# Side-chain swaps in a minibinder for a Gilvibacter HMA domain-containing protein

A site built largely from loops and rich in arginine poses an awkward chemical problem. Arginine combines a charged tip with a long hydrocarbon stem, and a binder must compensate for the water it displaces from both the charge and the exposed backbone. The target here, an HMA domain-containing protein from Gilvibacter, presented such a site to a 74-residue minibinder. All structures were predicted, and every effect came from comparing modelled interfaces rather than from measurement.

Target sequence: MRPLLSLFAFVFCVAASCNSGQQAKEDSAAKAAKEQMMTAEGYQAATVVVQAESSGCPVVLKLENEYVDPIDLKDEFKTDQLEVWVKFSRLRRMNRCDMAGPVSITEIQKKAE

Starting binder: SAEEIIKILKKYRKKNGKFDSKKVYKALTPEQRKELYDFWEEFAEDPGAPEDPEQELEYIIWNYYIAKKQLLNQ

Here is the predicted structure of the unmutated complex.
């Protein structure tokens, strides 16, 4: 009577058949390491949002917890849904819209891929 | 706390969406007022900066609200 041995064999086979999820975990770990390195360098993740022409802020950056209005964003970054790494300074000037405060970009680069 | 400050800002929001800066200031504790101005001190100098102290307070309140309001959406 060795039902525990058979159960261990089944559990071991089930664990081995989880190899398909291992590749997704490795991609996630590489992505997390990249994000940790960028964050350690002082970058923030952001998504470029192109808005209606009637908006006072035609292009904003969506951060984790706020939107910012990059008044000096170069045209090459004015693509809706573009993912970027950014550093910015908040500016002591009048807001151009109700959703975002004005910032100056100090560093910006497109995310890989 | 930022959450307490945002609740006070919402109380004194006018119909046009702007804040009654004088009432906001009077409603804040000295510690909360310090938190607003500490936030503002991190801002870079700019030729478009407000020159009038009352306008400056309005800008601080507005920028604080925009930057922090998402803390209440949790």

In the starting model, the binder's helix 3 and the following loop lay against target residues R90 to R93, where a strand ran into a loop. Binder helix 4 continued along that loop from R93 to A100 and also reached target N65. Each candidate carried one swap in the binder and was compared with the incumbent, the best design up to that point.

## 1. D46E

Binder loop residue D46 lay against target R92 and R93 and formed a salt bridge with R93. Lengthening it to glutamate was predicted to impair binding, and the starting design remained the incumbent. The candidate could not be placed reliably on the target. Since the charge was preserved, the extra methylene may have moved the carboxylate out of position.

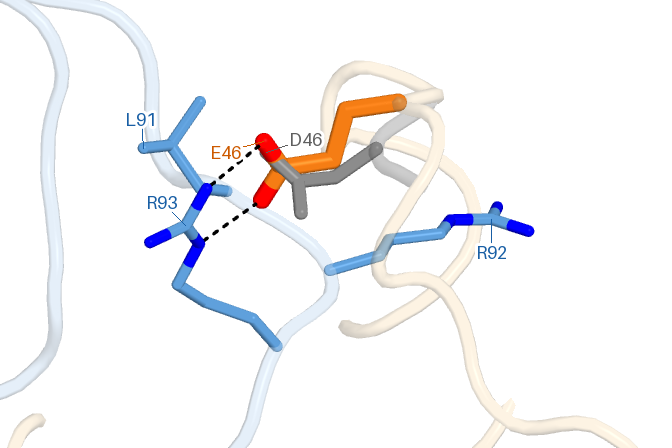
D46E near target L91, R92 and R93, with the old side chain gray, the new one orange and target residues blue, as in the other close-ups. These views use one predicted model apiece and draw its polar contacts as dashes; the text goes by what most predictions agree on, which may be fewer bonds.

## 2. E51H

E51, further along the binder loop, had no persistent contact with the target. Histidine here was predicted to improve binding, and the candidate became the incumbent. H51 made no lasting contact either, so the interface offered no direct explanation. An effect on the loop's own conformation was possible.

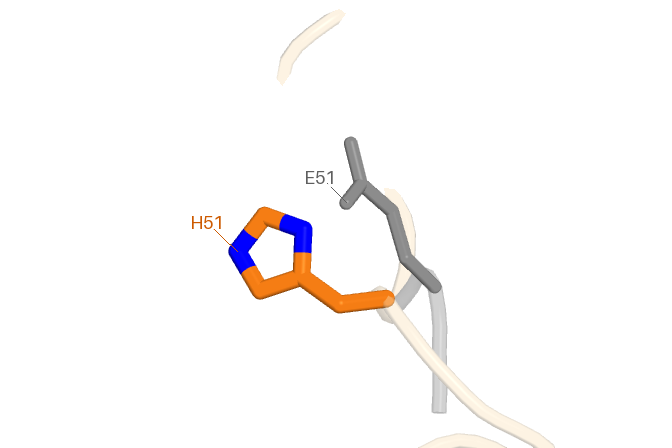
E51H, with no target residue close enough to be drawn.

## 3. E45P

Binder loop residue E45 rested against target R92 and formed a salt bridge with it. Proline was predicted to impair binding severely and was discarded. No dependable bound arrangement emerged. Besides removing a polar side chain, proline restricts the backbone, which may have distorted neighbouring A44 and its backbone hydrogen bonds to target R90 and R92.

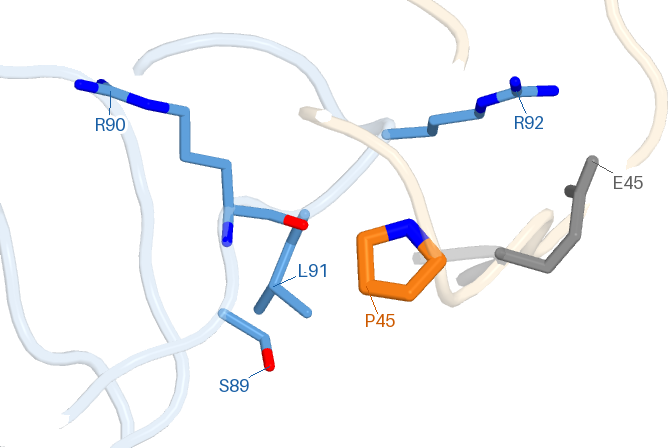
E45P laid onto the earlier design's pose, near target S89, R90, L91 and R92.

## 4. E41F

In the incumbent, E41 of binder helix 3 formed a salt bridge with target R92. The phenylalanine candidate was set aside, as the swap was predicted to impair binding. The backbones of F41 and binder F43 both gained hydrogen bonds to R92, but the salt bridge was gone. Those bonds apparently did not make up for replacing an acid with a hydrophobic ring near the arginine.

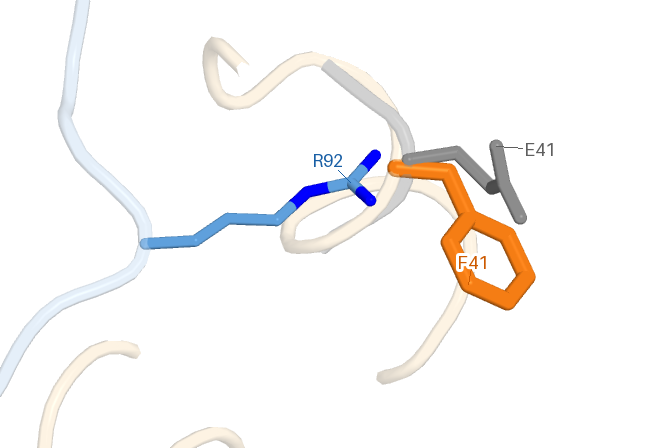
E41F beside target R92.

## 5. W40Q

W40, also in helix 3, leaned against target R92 and hydrogen-bonded to it through the binder's backbone. Glutamine was predicted to impair binding greatly, and tryptophan stayed. The model gave no trustworthy placement for this candidate. Glutamine could in principle make the same backbone bond, so the loss probably lay in the broad indole surface, which can support both an arginine and the binder's own fold.

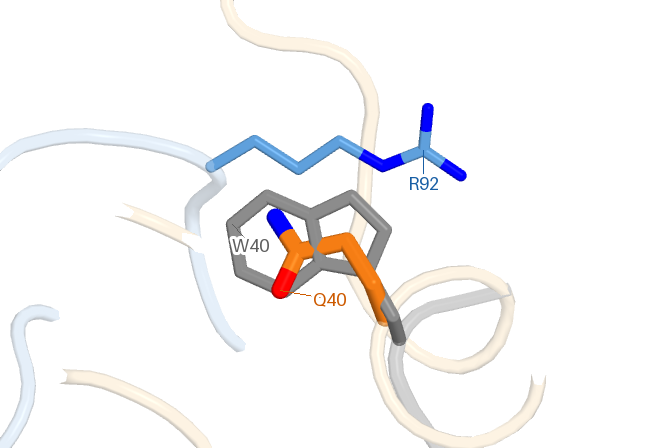
W40Q and target R92.

## 6. P50D

Binder loop residue P50 only grazed target R92. With aspartate in its place, a large impairment of binding was predicted, and the swap was dropped. The position of the binder became uncertain. Such a light contact hardly explained the result; more likely, the proline ring had held the loop in a shape that presented neighbouring A49 to R92.

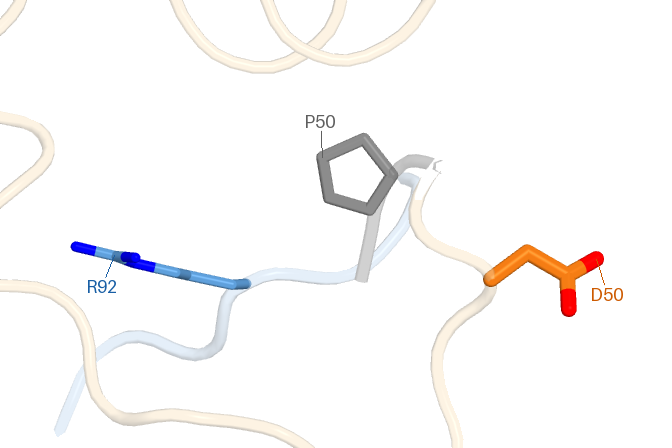
P50D laid onto the earlier design's pose, near target R92.

## 7. I66F

I66 in binder helix 4 sat against target A100. Enlarging it to phenylalanine was predicted to impair binding, so isoleucine was retained. F66 contacted target D98 and M99 instead of A100. The shift suggested that the rigid ring could not settle where the smaller, branched side chain had fitted.

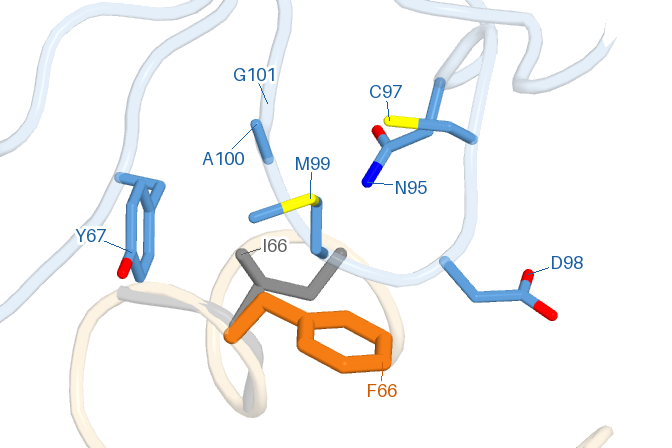
I66F among target Y67, N95 and C97 to G101.

## 8. F39K

F39 in binder helix 3 lay against target R90. The swap to lysine was predicted to impair binding sharply and went no further. No reliable complex was obtained. An aromatic ring can lie along an arginine's stem or stack with its tip, whereas lysine probably removed that surface and brought like charges together.

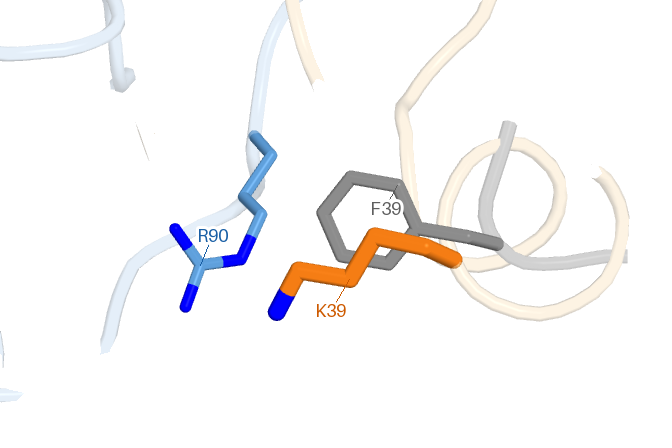
F39K beside target R90.

## 9. A49L

Binder loop residue A49 nestled against target R92, and their backbones shared a hydrogen bond. Leucine was predicted to impair binding heavily, leaving the incumbent unchanged. The candidate found no well-defined position on the target. A backbone pairing requires close approach, and the larger side chain may have held the chains apart.

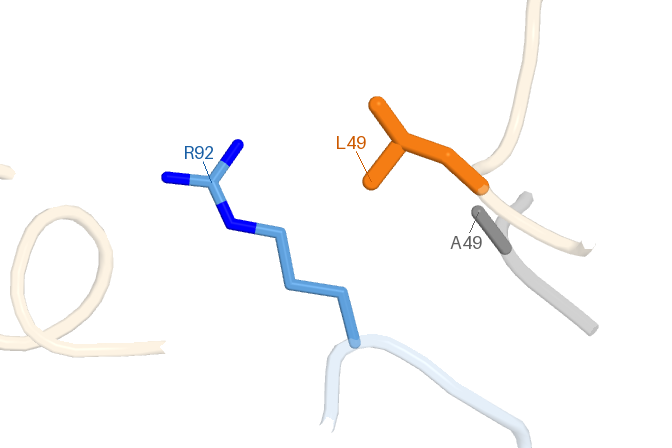
A49L next to target R92.

## 10. F43L

Binder loop residue F43 spanned target R90, L91 and R92. Replacing it with leucine was predicted to impair binding, and the candidate was not kept. Its bound geometry was too uncertain to interpret. Leucine preserved the hydrophobic character, which suggested that the ring's size or flat face mattered as well.

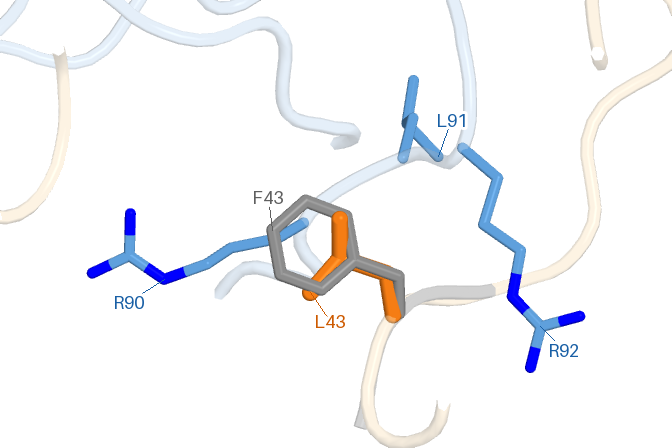
F43L alongside target R90, L91 and R92.

## 11. W62Q

W62 in binder helix 4 pressed against target N95 and D98. Glutamine was predicted to improve binding, and this candidate took over as the incumbent, carrying H51 with it. Q62 touched N95 and D98 only lightly, while binder I66 gained contact with N95. A smaller, polar side chain may have suited these polar target residues and let the helix settle more comfortably.

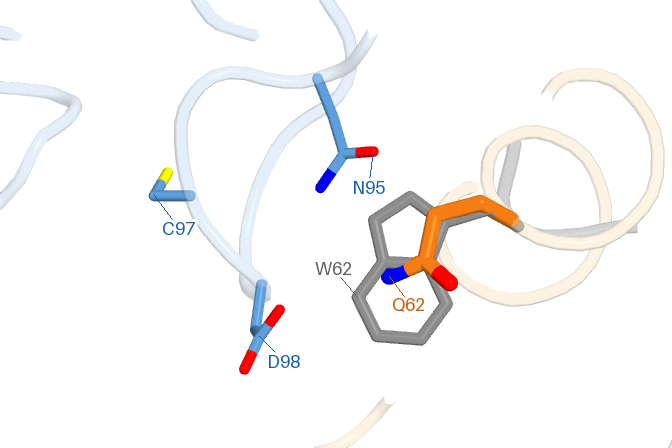
W62Q near target N95, C97 and D98.

## 12. E45I

Binder E45 still formed its salt bridge with target R92. Isoleucine at this loop position was predicted to impair binding and was rejected. I45 had no sustained contact with the target, although binder N63 gained a hydrogen bond to target N95. The likely cost was the loss of a polar partner for R92, which a hydrocarbon side chain could not supply.

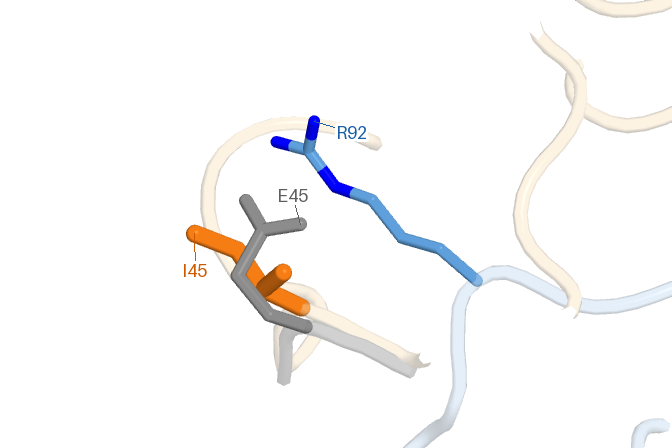
E45I and target R92.

## 13. G17R

G17 lay in an earlier binder loop and made no consistent contact with the target. Arginine there was predicted to impair binding drastically, so glycine remained. The candidate could not be docked with confidence, and no lost contact accounted for this. Glycine permits backbone angles that other residues resist, so the swap may have disturbed a turn in the binder.

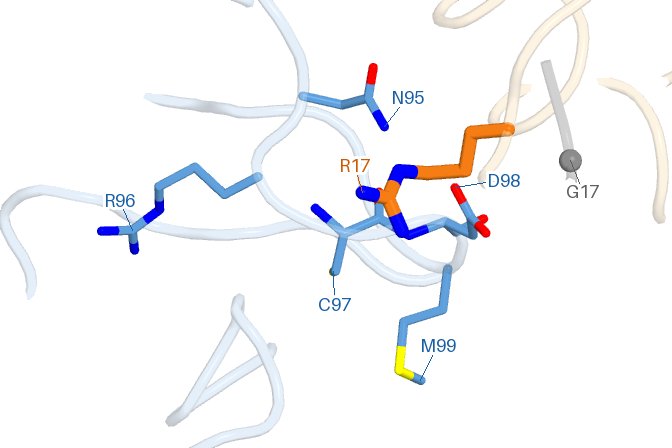
G17R laid onto the earlier design's pose, near target N95 to M99.

## 14. Q70H

Q70 in binder helix 4 rested against target N65. Histidine was predicted to improve binding substantially and joined H51 and Q62 in the new incumbent. H70 kept the contact with N65. Elsewhere, binder N63 gained a hydrogen bond to target N95, and binder I66 moved from target N95 and D98 onto M99. The flat, polar ring may have fitted N65 better and reseated the helix, giving I66 a more hydrophobic partner.

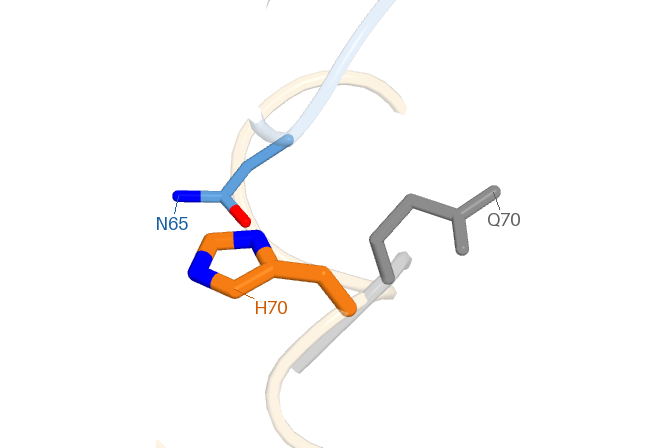
Q70H beside target N65.

## 15. F43K

Binder F43 continued to cover target R90, L91 and R92. The prediction for lysine was a severe impairment of binding, and the incumbent stood. No credible pose was found. As with leucine, the aromatic face was lost, and the added positive charge was probably repelled by the flanking target arginines.

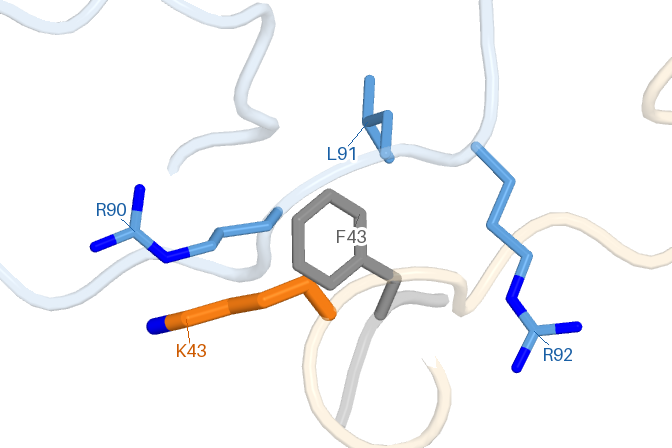
F43K laid onto the earlier design's pose, near target R90, L91 and R92.

## 16. F43L

Leucine again replaced the binder ring lying across target R90 to R92, now in a design containing Q62 and H70. The swap was predicted to impair binding greatly and was not adopted.

L43 touched the same target residues, and its backbone and that of binder E41 gained hydrogen bonds to R92. Binder N63 also bonded to the backbone of target R93, and binder I66 reached target D98. However, binder F39 lost contact with R90, and binder D46 and A49 no longer lay against R92. The phenyl ring therefore seemed to position its neighbours as well as make its own contacts.

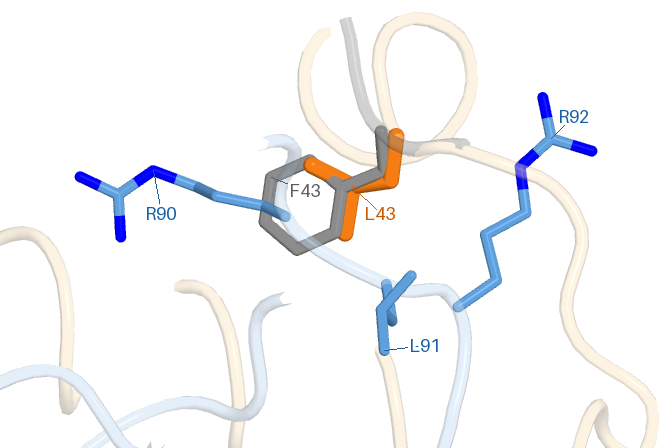
F43L with target R90, L91 and R92.

## 17. E41W

In this incumbent, E41 of binder helix 3 merely brushed target R92. Tryptophan was predicted to impair binding, and glutamate was kept. W41 lay against R92, and the backbones of W41 and binder F43 hydrogen-bonded to that arginine, while binder Y59 lost contact with target R93. The same backbone bonds had appeared with E41F, suggesting that an aromatic residue here shifted the fit around R92 unfavourably.

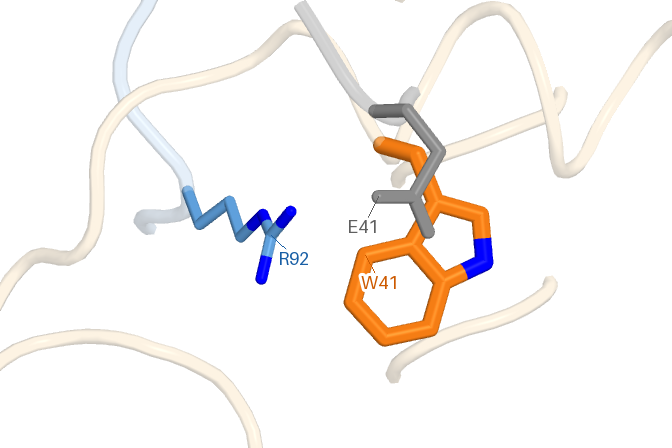
E41W beside target R92.

## 18. A67F

A67 in binder helix 4 made glancing contact with target N65, E66 and R90. Phenylalanine was predicted to impair binding strongly and was not carried forward. The model could not settle on a convincing complex. The space beside the alanine was probably too small for a ring, which would have pushed the helix away.

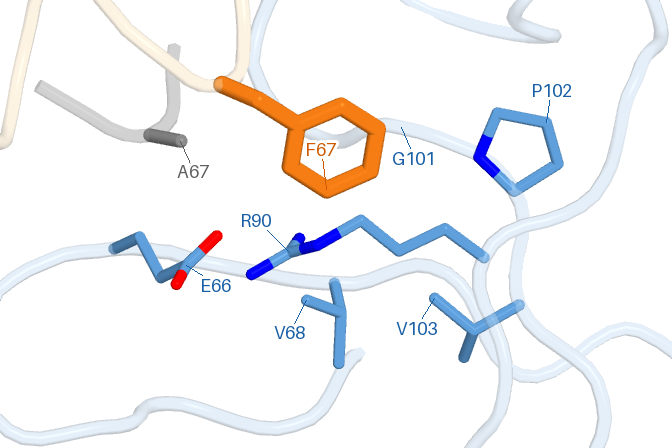
A67F among target E66, V68, R90 and G101 to V103.

## 19. E45N

Asparagine replaced binder E45, the loop residue that formed a salt bridge with target R92. Predicted binding was essentially unchanged, and the incumbent retained glutamate. N45 hydrogen-bonded to R92 in place of the salt bridge. Together with the proline and isoleucine results, this suggested that the position needed a polar partner for the arginine but not necessarily a charge.

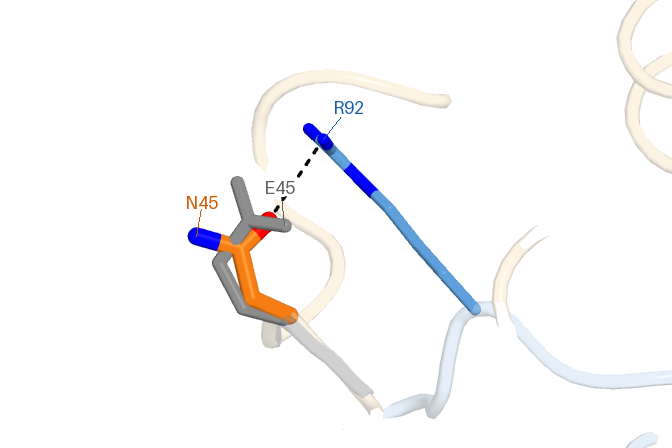
E45N next to target R92.

## The final design and the target's preferences

The best design overall combined E51H, W62Q and Q70H. It was predicted to bind far better than the starting design, with a confidently modelled interface.

Final binder: SAEEIIKILKKYRKKNGKFDSKKVYKALTPEQRKELYDFWEEFAEDPGAPHDPEQELEYIIQNYYIAKKHLLNQ

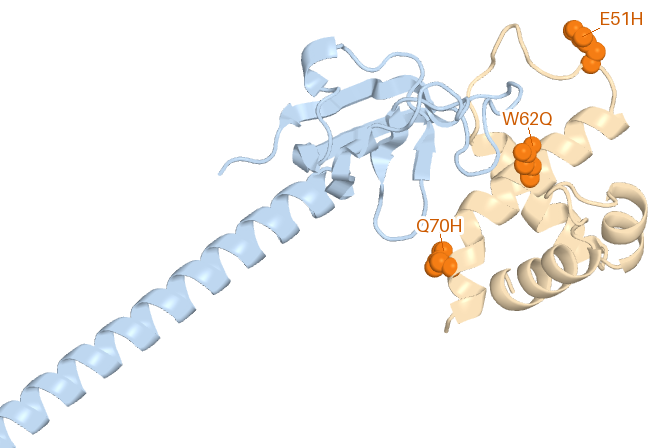
The whole final complex, with the target pale blue, the binder pale orange and side chains that differ from the start as orange spheres.

The predictions favoured a close fit around target R90 to R93, centred on R92. Binder F39, W40 and F43 supplied aromatic surfaces, while A44 and A49 paired backbone to backbone with the target. Position 49 appeared to need a small side chain, position 45 a polar one such as glutamate or asparagine, and position 46 the short aspartate that met R93.

Along helix 4, the models favoured glutamine at 62 beside target N95, isoleucine at 66 against M99 and A100, alanine at 67, and histidine at 70 against N65. Binder Y59 contacted target R93 and M94, and binder N63 hydrogen-bonded to N95, but neither was varied. Binder G17, P50 and H51 were preferred despite little or no contact, possibly for their effects on loop shape.

The predictions argued against lysine facing the target's arginines, proline or isoleucine at binder position 45, and bulky rings at 41, 62, 66 or 67. Added contacts alone did not ensure better predicted binding; the favoured pattern was aromatic and polar partners for the arginines, with modest side chains where helix 4 met the target's loops.